Scientist: The site on this bacterial tRNA-specific adenosine deaminase mixes greasy side chains with acidic and basic ones, many on loops. How does a nanobody cover the nonpolar parts while satisfying the polar ones?

Target: MKREGYINWDQYFMGVAILSAMRSKDPVTQVGACIVNKRNRIVGIGYNGFPYGVEDDNYNWGKNDQWLDSKYPYVVHAEPNAILNATVPLDDSTLYVTLFPCNECAKLIIQSGIKEVVFMEDKYHERDSFVASRRMFDSSGVTYRQLDKVEVTLT

Starting nanobody: QVQLQESGGGLVQAGGSLRLSCAASRSGFEIDTVNWYRQPPGMQRELVATIMSGYLIVYADSVKGRFTISRDRARNTVYLQMNSLKPEDTGVYYCNALSEDEEGGEILEYWGQGTQVTVSS

Colleague: We can compare candidates with a reference, the best design so far. All structures and binding effects here are computed, not measured. Numbering is sequential along each chain, not an antibody scheme.

Scientist: Tell me what Gly54Ile, in CDR2, does to affinity.

Colleague: It raises predicted affinity and becomes the reference. Glycine only grazes target Lys149, whereas isoleucine nestles against target Ala21, Met22 and Gln30, probably burying nonpolar surface that glycine leaves open.

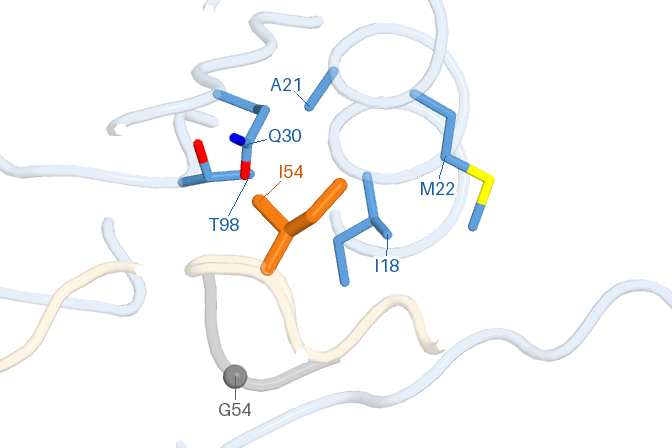
Gly54Ile beside target Ala21, Met22 and Gln30, with the old side chain gray, the new one orange and target residues blue. Only one of the repeated predictions is pictured each time, with dashes for its possible hydrogen bonds; some don't hold up in repeat predictions, and the text doesn't count them.

Scientist: Does the CDR3 variant Glu109Asp retain less affinity than the reference?

Colleague: No, predicted affinity is about the same, so the reference stays. Either acid merely brushes target Lys63.

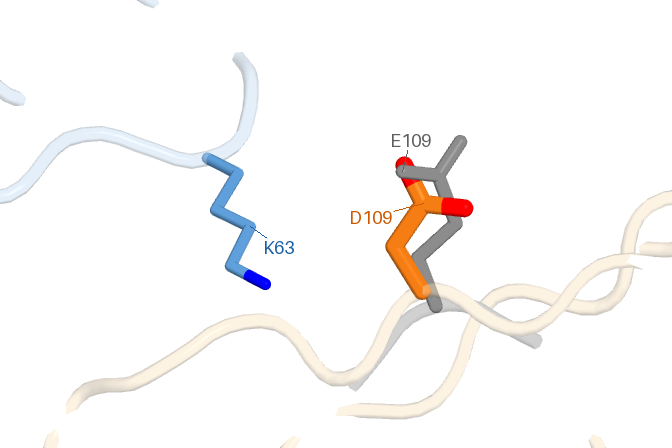
Glu109Asp near target Lys63.

Scientist: Ile54Phe + Glu102Asp: keep or toss?

Colleague: Toss; predicted binding worsens. Phenylalanine leaves target Ala21, Met22 and Gln30 for Lys149. In CDR3, Asp102 gains a salt bridge to target Arg127, but the mutations' separate effects are unclear.

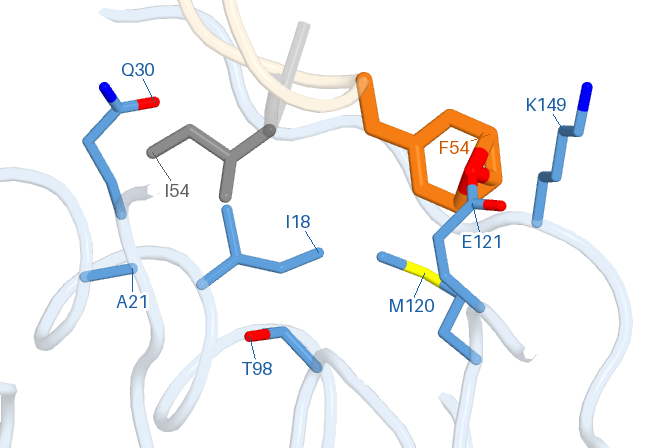
Ile54Phe with target Ala21, Gln30 and Lys149.

Scientist: Could Glu100Trp + Asp101Glu + Ile107Leu, all in CDR3, weaken the interaction?

Colleague: Yes, it is predicted to, and the pose shifts. Tryptophan hydrogen-bonds to target Asp26 but forfeits Glu100's salt bridge to target Lys71 and hydrogen bonds to target Thr29, Tyr72 and Tyr124. Glu101 finds no steady partner, and Leu107 sits more loosely than isoleucine. Any of these could contribute.

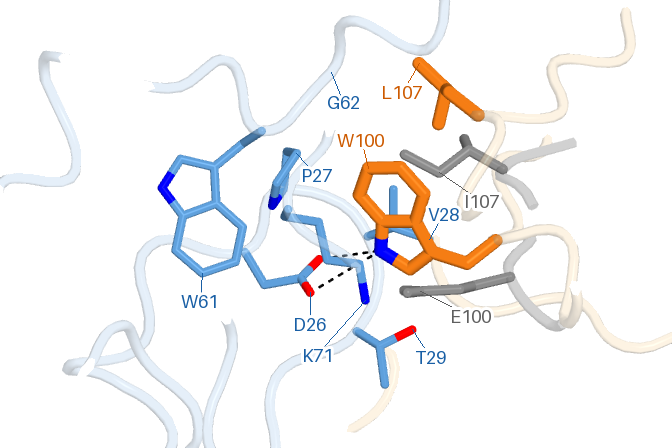
Glu100Trp and Ile107Leu among target Asp26, Val28, Thr29, Gly62 and Lys71.

Scientist: Does Ile54Phe alone tend to improve or spoil binding?

Colleague: It spoils predicted binding. The ring reaches target Thr98, Met120 and Glu121 but abandons Ala21 and Met22, while binder Ser53 loses hydrogen bonds to target Gln30. It seems too bulky for isoleucine's niche.

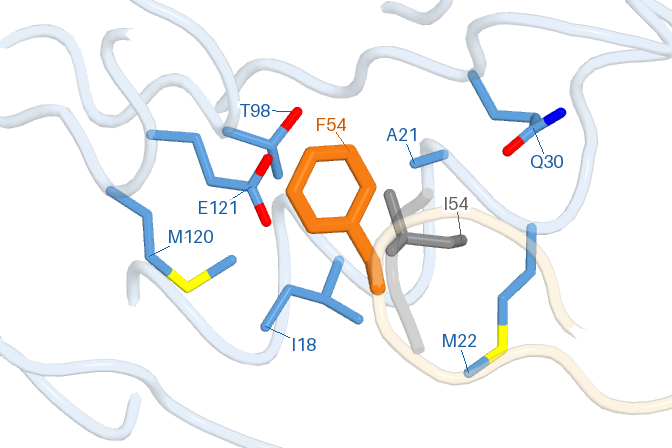
Ile54Phe amid target Ala21, Met22, Gln30, Thr98 and Met120.

Scientist: What does Ser53Asn do to affinity?

Colleague: Predicted affinity hardly changes, so we don't adopt it. Serine bonds to both the side chain and backbone of target Gln30; asparagine keeps the backbone link, which apparently suffices.

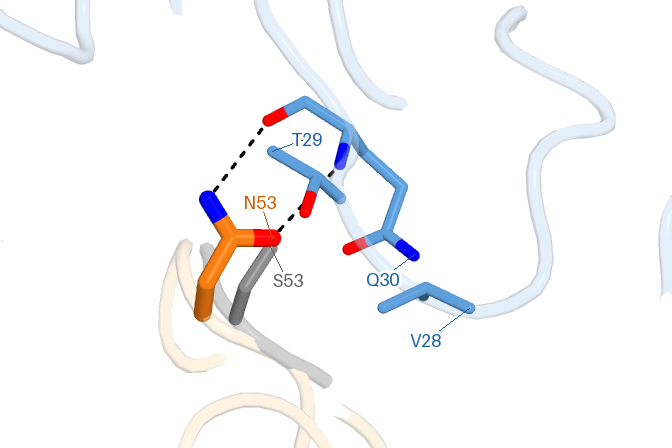
Ser53Asn beside target Thr29 and Gln30.

Scientist: Does Ser99Leu + Gly105Glu + Ile107Val, in CDR3, retain less affinity?

Colleague: No, it is predicted to hold more, and becomes the reference. Val107 preserves isoleucine's contacts with target Val28, Gly62, Lys63 and Tyr72, and the backbones of Val107 and Glu105 now hydrogen-bond to target Asn64. Leu99, like serine, only skims target Val28. The loop may be better seated, though no single mutation can take the credit.

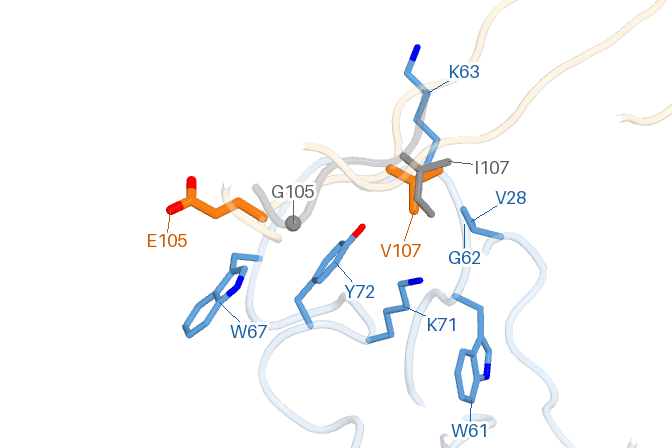
Ile107Val and Gly105Glu near target Val28, Gly62, Lys63 and Tyr72.

Scientist: Leu108Tyr, also in CDR3: keep or toss?

Colleague: Toss; predicted binding worsens sharply. Neither residue steadily touches the target, so direct contacts don't explain it. Binder Thr33 and Tyr55 lose some packing, perhaps through a change in loop shape.

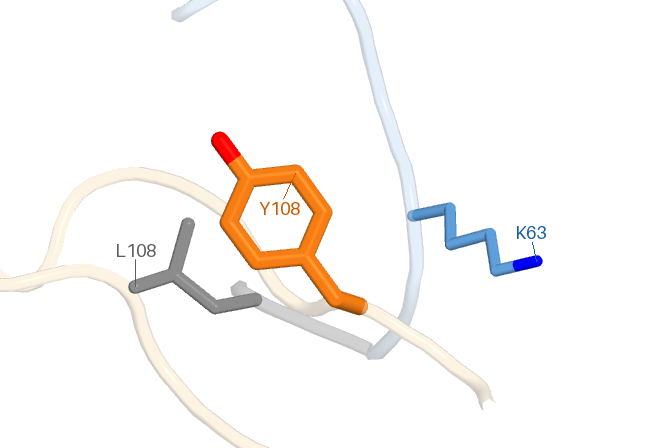
Leu108Tyr near target Lys63.

Scientist: Could Met52Asn + Glu106Lys weaken the interaction?

Colleague: Unlikely; predicted binding stays similar, and the reference stands. In CDR2, Asn52 keeps methionine's contact with target Gln30 and adds a hydrogen bond. CDR3 position 106 bonds to target Tyr72 through its own backbone, which may be why reversing its charge is tolerated.

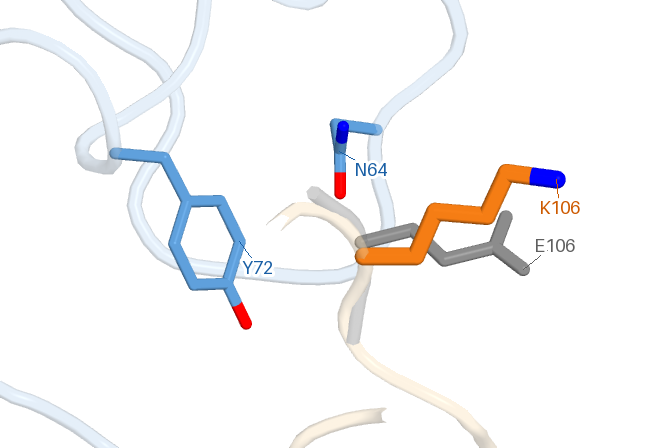
Glu106Lys beside target Asn64 and Tyr72.

Scientist: Does Leu98Asn, in CDR3, improve or spoil binding?

Colleague: It badly spoils predicted binding. Leucine lies against target Pro27 and Val28; asparagine keeps only Pro27, and binder Glu100 loses its hold on target Thr29. A polar amide probably suits this greasy spot poorly and unsettles its neighbor.

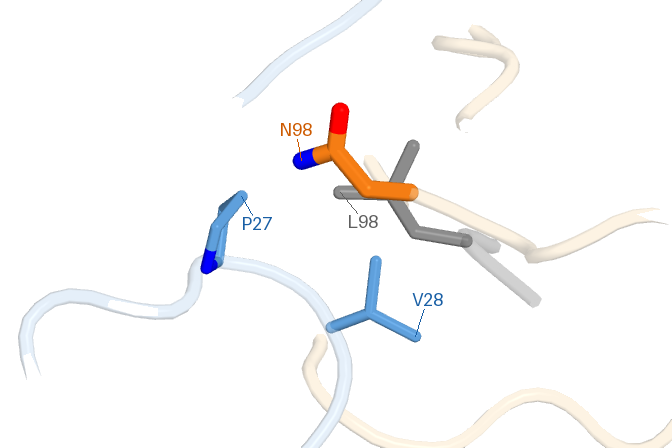
Leu98Asn against target Pro27 and Val28.

Scientist: Tell me what Ile31Phe, in CDR1, does to affinity.

Colleague: It leaves predicted affinity about level and isn't carried forward. Contact with target Lys123 fades, while binder Asp32 gains hydrogen bonds to target Thr29 and Tyr124, possibly compensating.

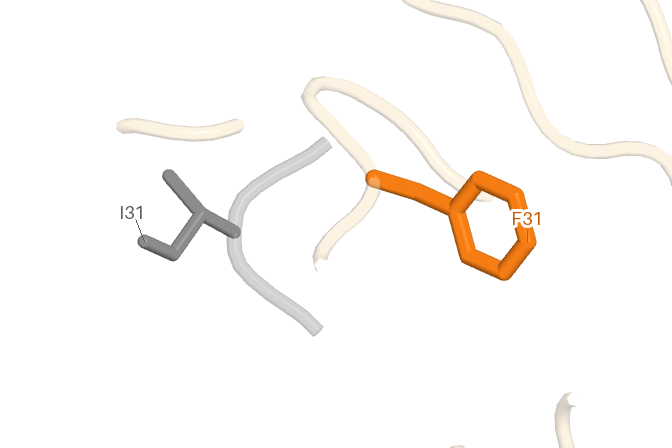
Ile31Phe, with no target residue close enough to draw.

Scientist: Does Met52Asn + Ser53Arg retain less affinity?

Colleague: No, about the same in the prediction, so the reference holds. Asn52 again bonds to target Gln30. Arg53 reaches target Glu121 and Lys123, but lying near that lysine's positive charge may offset the added contact.

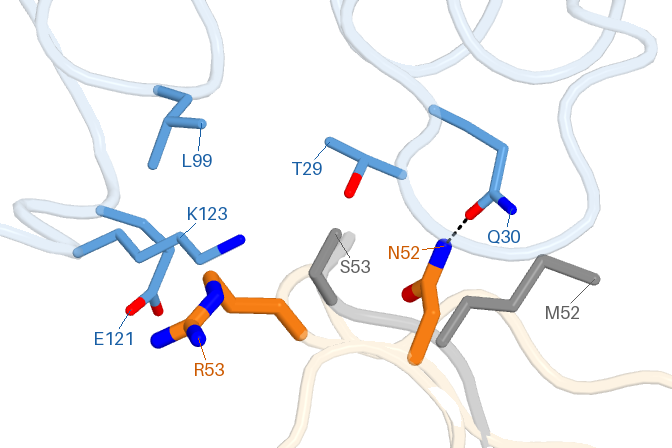
Ser53Arg and Met52Asn near target Gln30, Glu121 and Lys123.

Scientist: Tyr55Leu + Glu105Asp: keep or toss?

Colleague: Either, as predicted binding is essentially unaffected; we stay with the reference. In CDR2, leucine keeps tyrosine's contacts with target Lys149 and Glu151 but loses Met120 and the hydrogen bond to Glu121. Asp105 drops the backbone bond to target Asn64. Those lost contacts appear dispensable here.

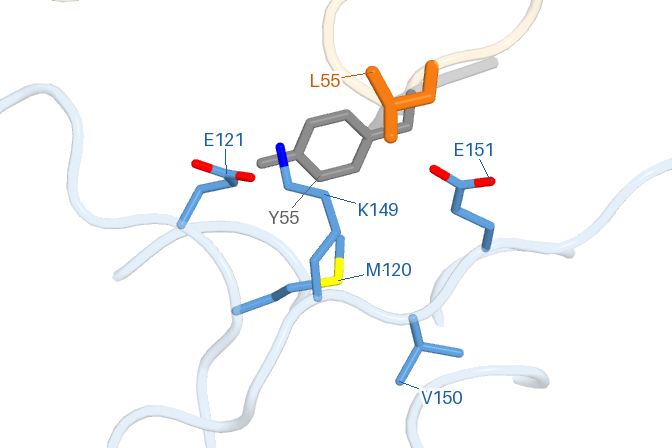
Tyr55Leu beside target Met120, Glu121, Lys149 and Glu151.

Scientist: Could Ile31Leu + Asp101Arg weaken the interaction?

Colleague: Yes, the prediction is weaker. Leu31 loses target Lys123, and binder Tyr55 loses target Met120 and Glu121, though similar losses were tolerated before. Arg101 keeps the backbone bond to target Arg127 but puts a positive charge near it. The cause remains uncertain.

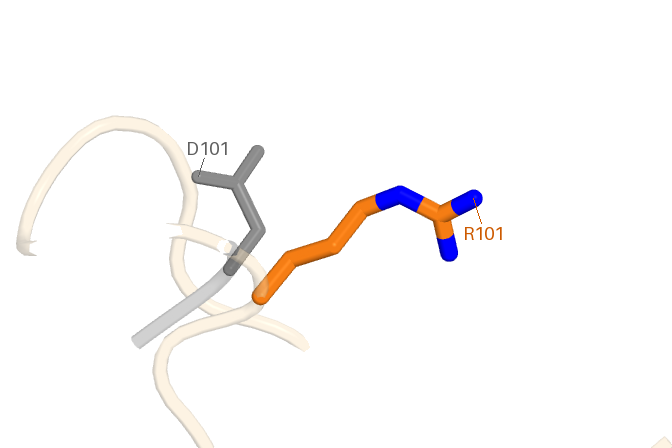
Asp101Arg, with no target residue close enough to draw.

Scientist: Does Thr33Ala + Glu106Lys improve or spoil binding?

Colleague: It improves predicted binding and becomes the reference. In CDR1, alanine gives up threonine's packing and hydrogen bond with target Val28, while Lys106 keeps the backbone bond to target Tyr72. The gain may lie in the nanobody's framework: Arg71 forms a salt bridge with target Glu121, and Arg73 bonds to the backbone of target Met120. Neither mutation appears alone, so the credit stays with the pair.

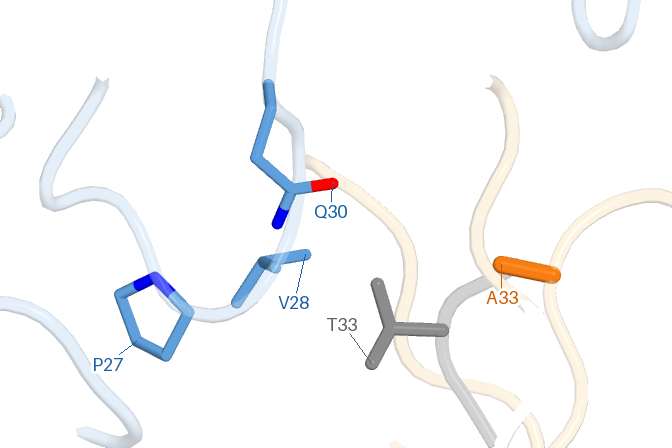
Thr33Ala near target Pro27, Val28 and Gln30.

Scientist: What does Gly28Glu + Glu102Leu do to affinity?

Colleague: It lowers predicted affinity, and the pose moves. In this reference, Glu102 hydrogen-bonds to target Ser129 and the backbone of target Asp128, which leucine's side chain cannot do. In CDR1, Glu28 finds no steady partner. The lost bonds are a plausible cause, though not an isolated one.

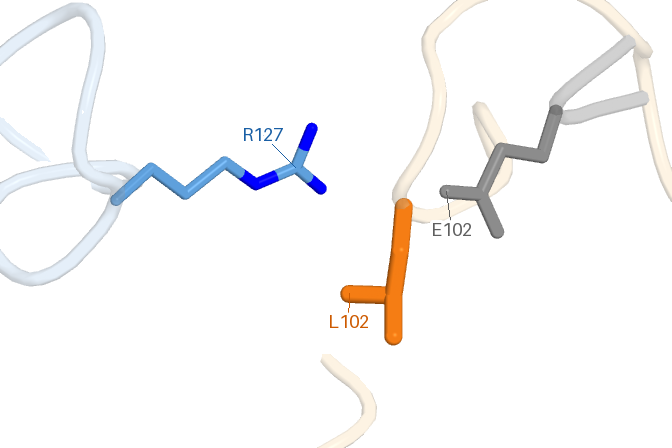
Glu102Leu beside target Arg127.

Scientist: Does Gly28Ser + Ile54Leu retain less affinity?

Colleague: Yes, it is predicted to retain less. Leu54 keeps isoleucine's current partners, target Ala21 and Thr98, and adds target Gln30, while Ser28 loses glycine's faint touch on target Glu126. These contacts hardly explain the drop; leucine's shape or the loss of glycine's flexibility could matter.

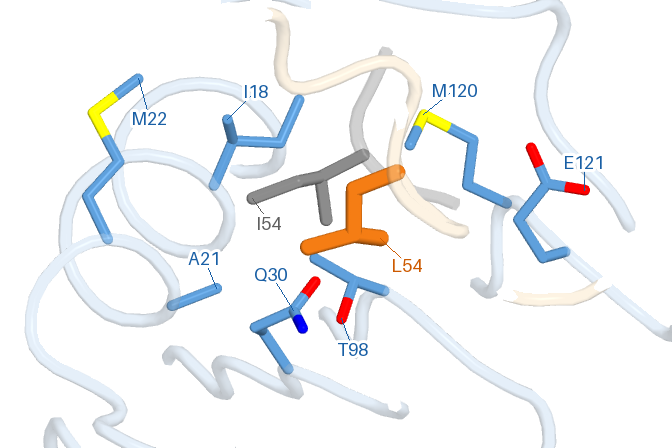
Ile54Leu among target Ala21, Met22, Gln30 and Thr98.

Scientist: Glu100Asp + Glu102Met: keep or toss?

Colleague: Toss; predicted binding worsens. Asp100 keeps the links to target Thr29, Lys71 and Tyr72 but loses target Tyr124. Met102 gives up the bonds to target Asp128 and Ser129. Shorter reach and lost polarity may both contribute.

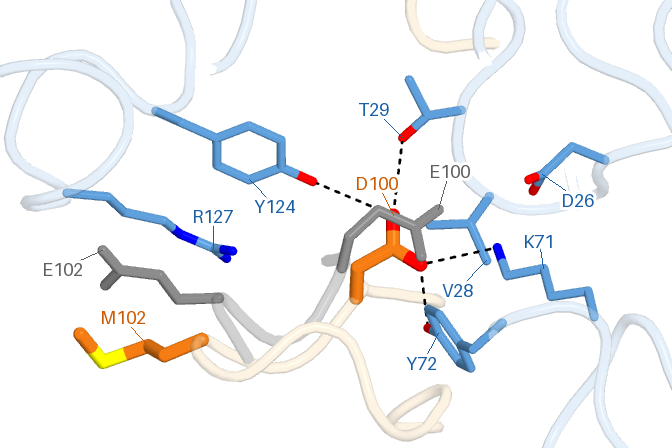
Glu100Asp and Glu102Met near target Thr29, Lys71, Tyr72, Tyr124 and Arg127.

Scientist: Which design is best overall?

Colleague: The one carrying Thr33Ala + Gly54Ile + Ser99Leu + Gly105Glu + Glu106Lys + Ile107Val. Its predicted binding is far better than the start's, with moderate confidence in the modelled interface.

Final nanobody: QVQLQESGGGLVQAGGSLRLSCAASRSGFEIDAVNWYRQPPGMQRELVATIMSIYLIVYADSVKGRFTISRDRARNTVYLQMNSLKPEDTGVYYCNALLEDEEGEKVLEYWGQGTQVTVSS

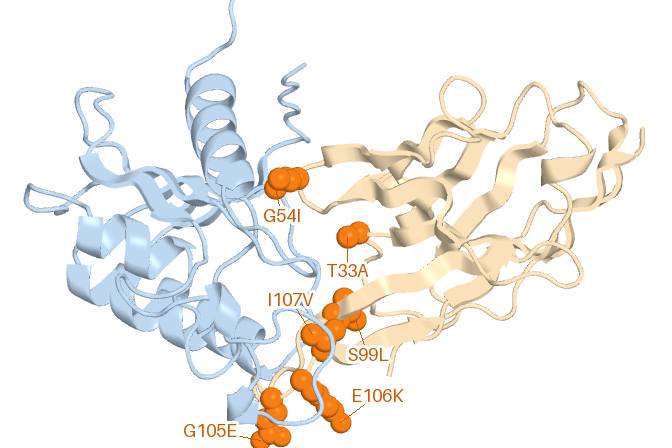
The final complex, with the target pale blue, the binder pale orange and side chains that differ from the start as orange spheres.

Scientist: So what does this target want from a binder?

Colleague: The predictions favor nonpolar side chains of moderate size: binder Ile54 against target Ala21 and Thr98, and binder Leu98 and Val107 around target Val28. They favor glutamate at binder 100, pairing with target Lys71 and bonding to Thr29 and Tyr72, and at binder 102, reaching target Asp128 and Ser129, although both were only changed alongside other mutations.

Binder residues 105 to 107 hold target Asn64 and Tyr72 through backbone bonds, and framework Arg71 and Arg73 complement target Glu121. Binder positions 31, 52, 53, 55 and 109 tolerate some substitutions. The predictions argue against phenylalanine at 54, asparagine at 98 and tyrosine at 108, which matters despite making no steady target contact. More tentatively, they disfavor greasy replacements for Glu100 or Glu102 and replacing binder Gly28.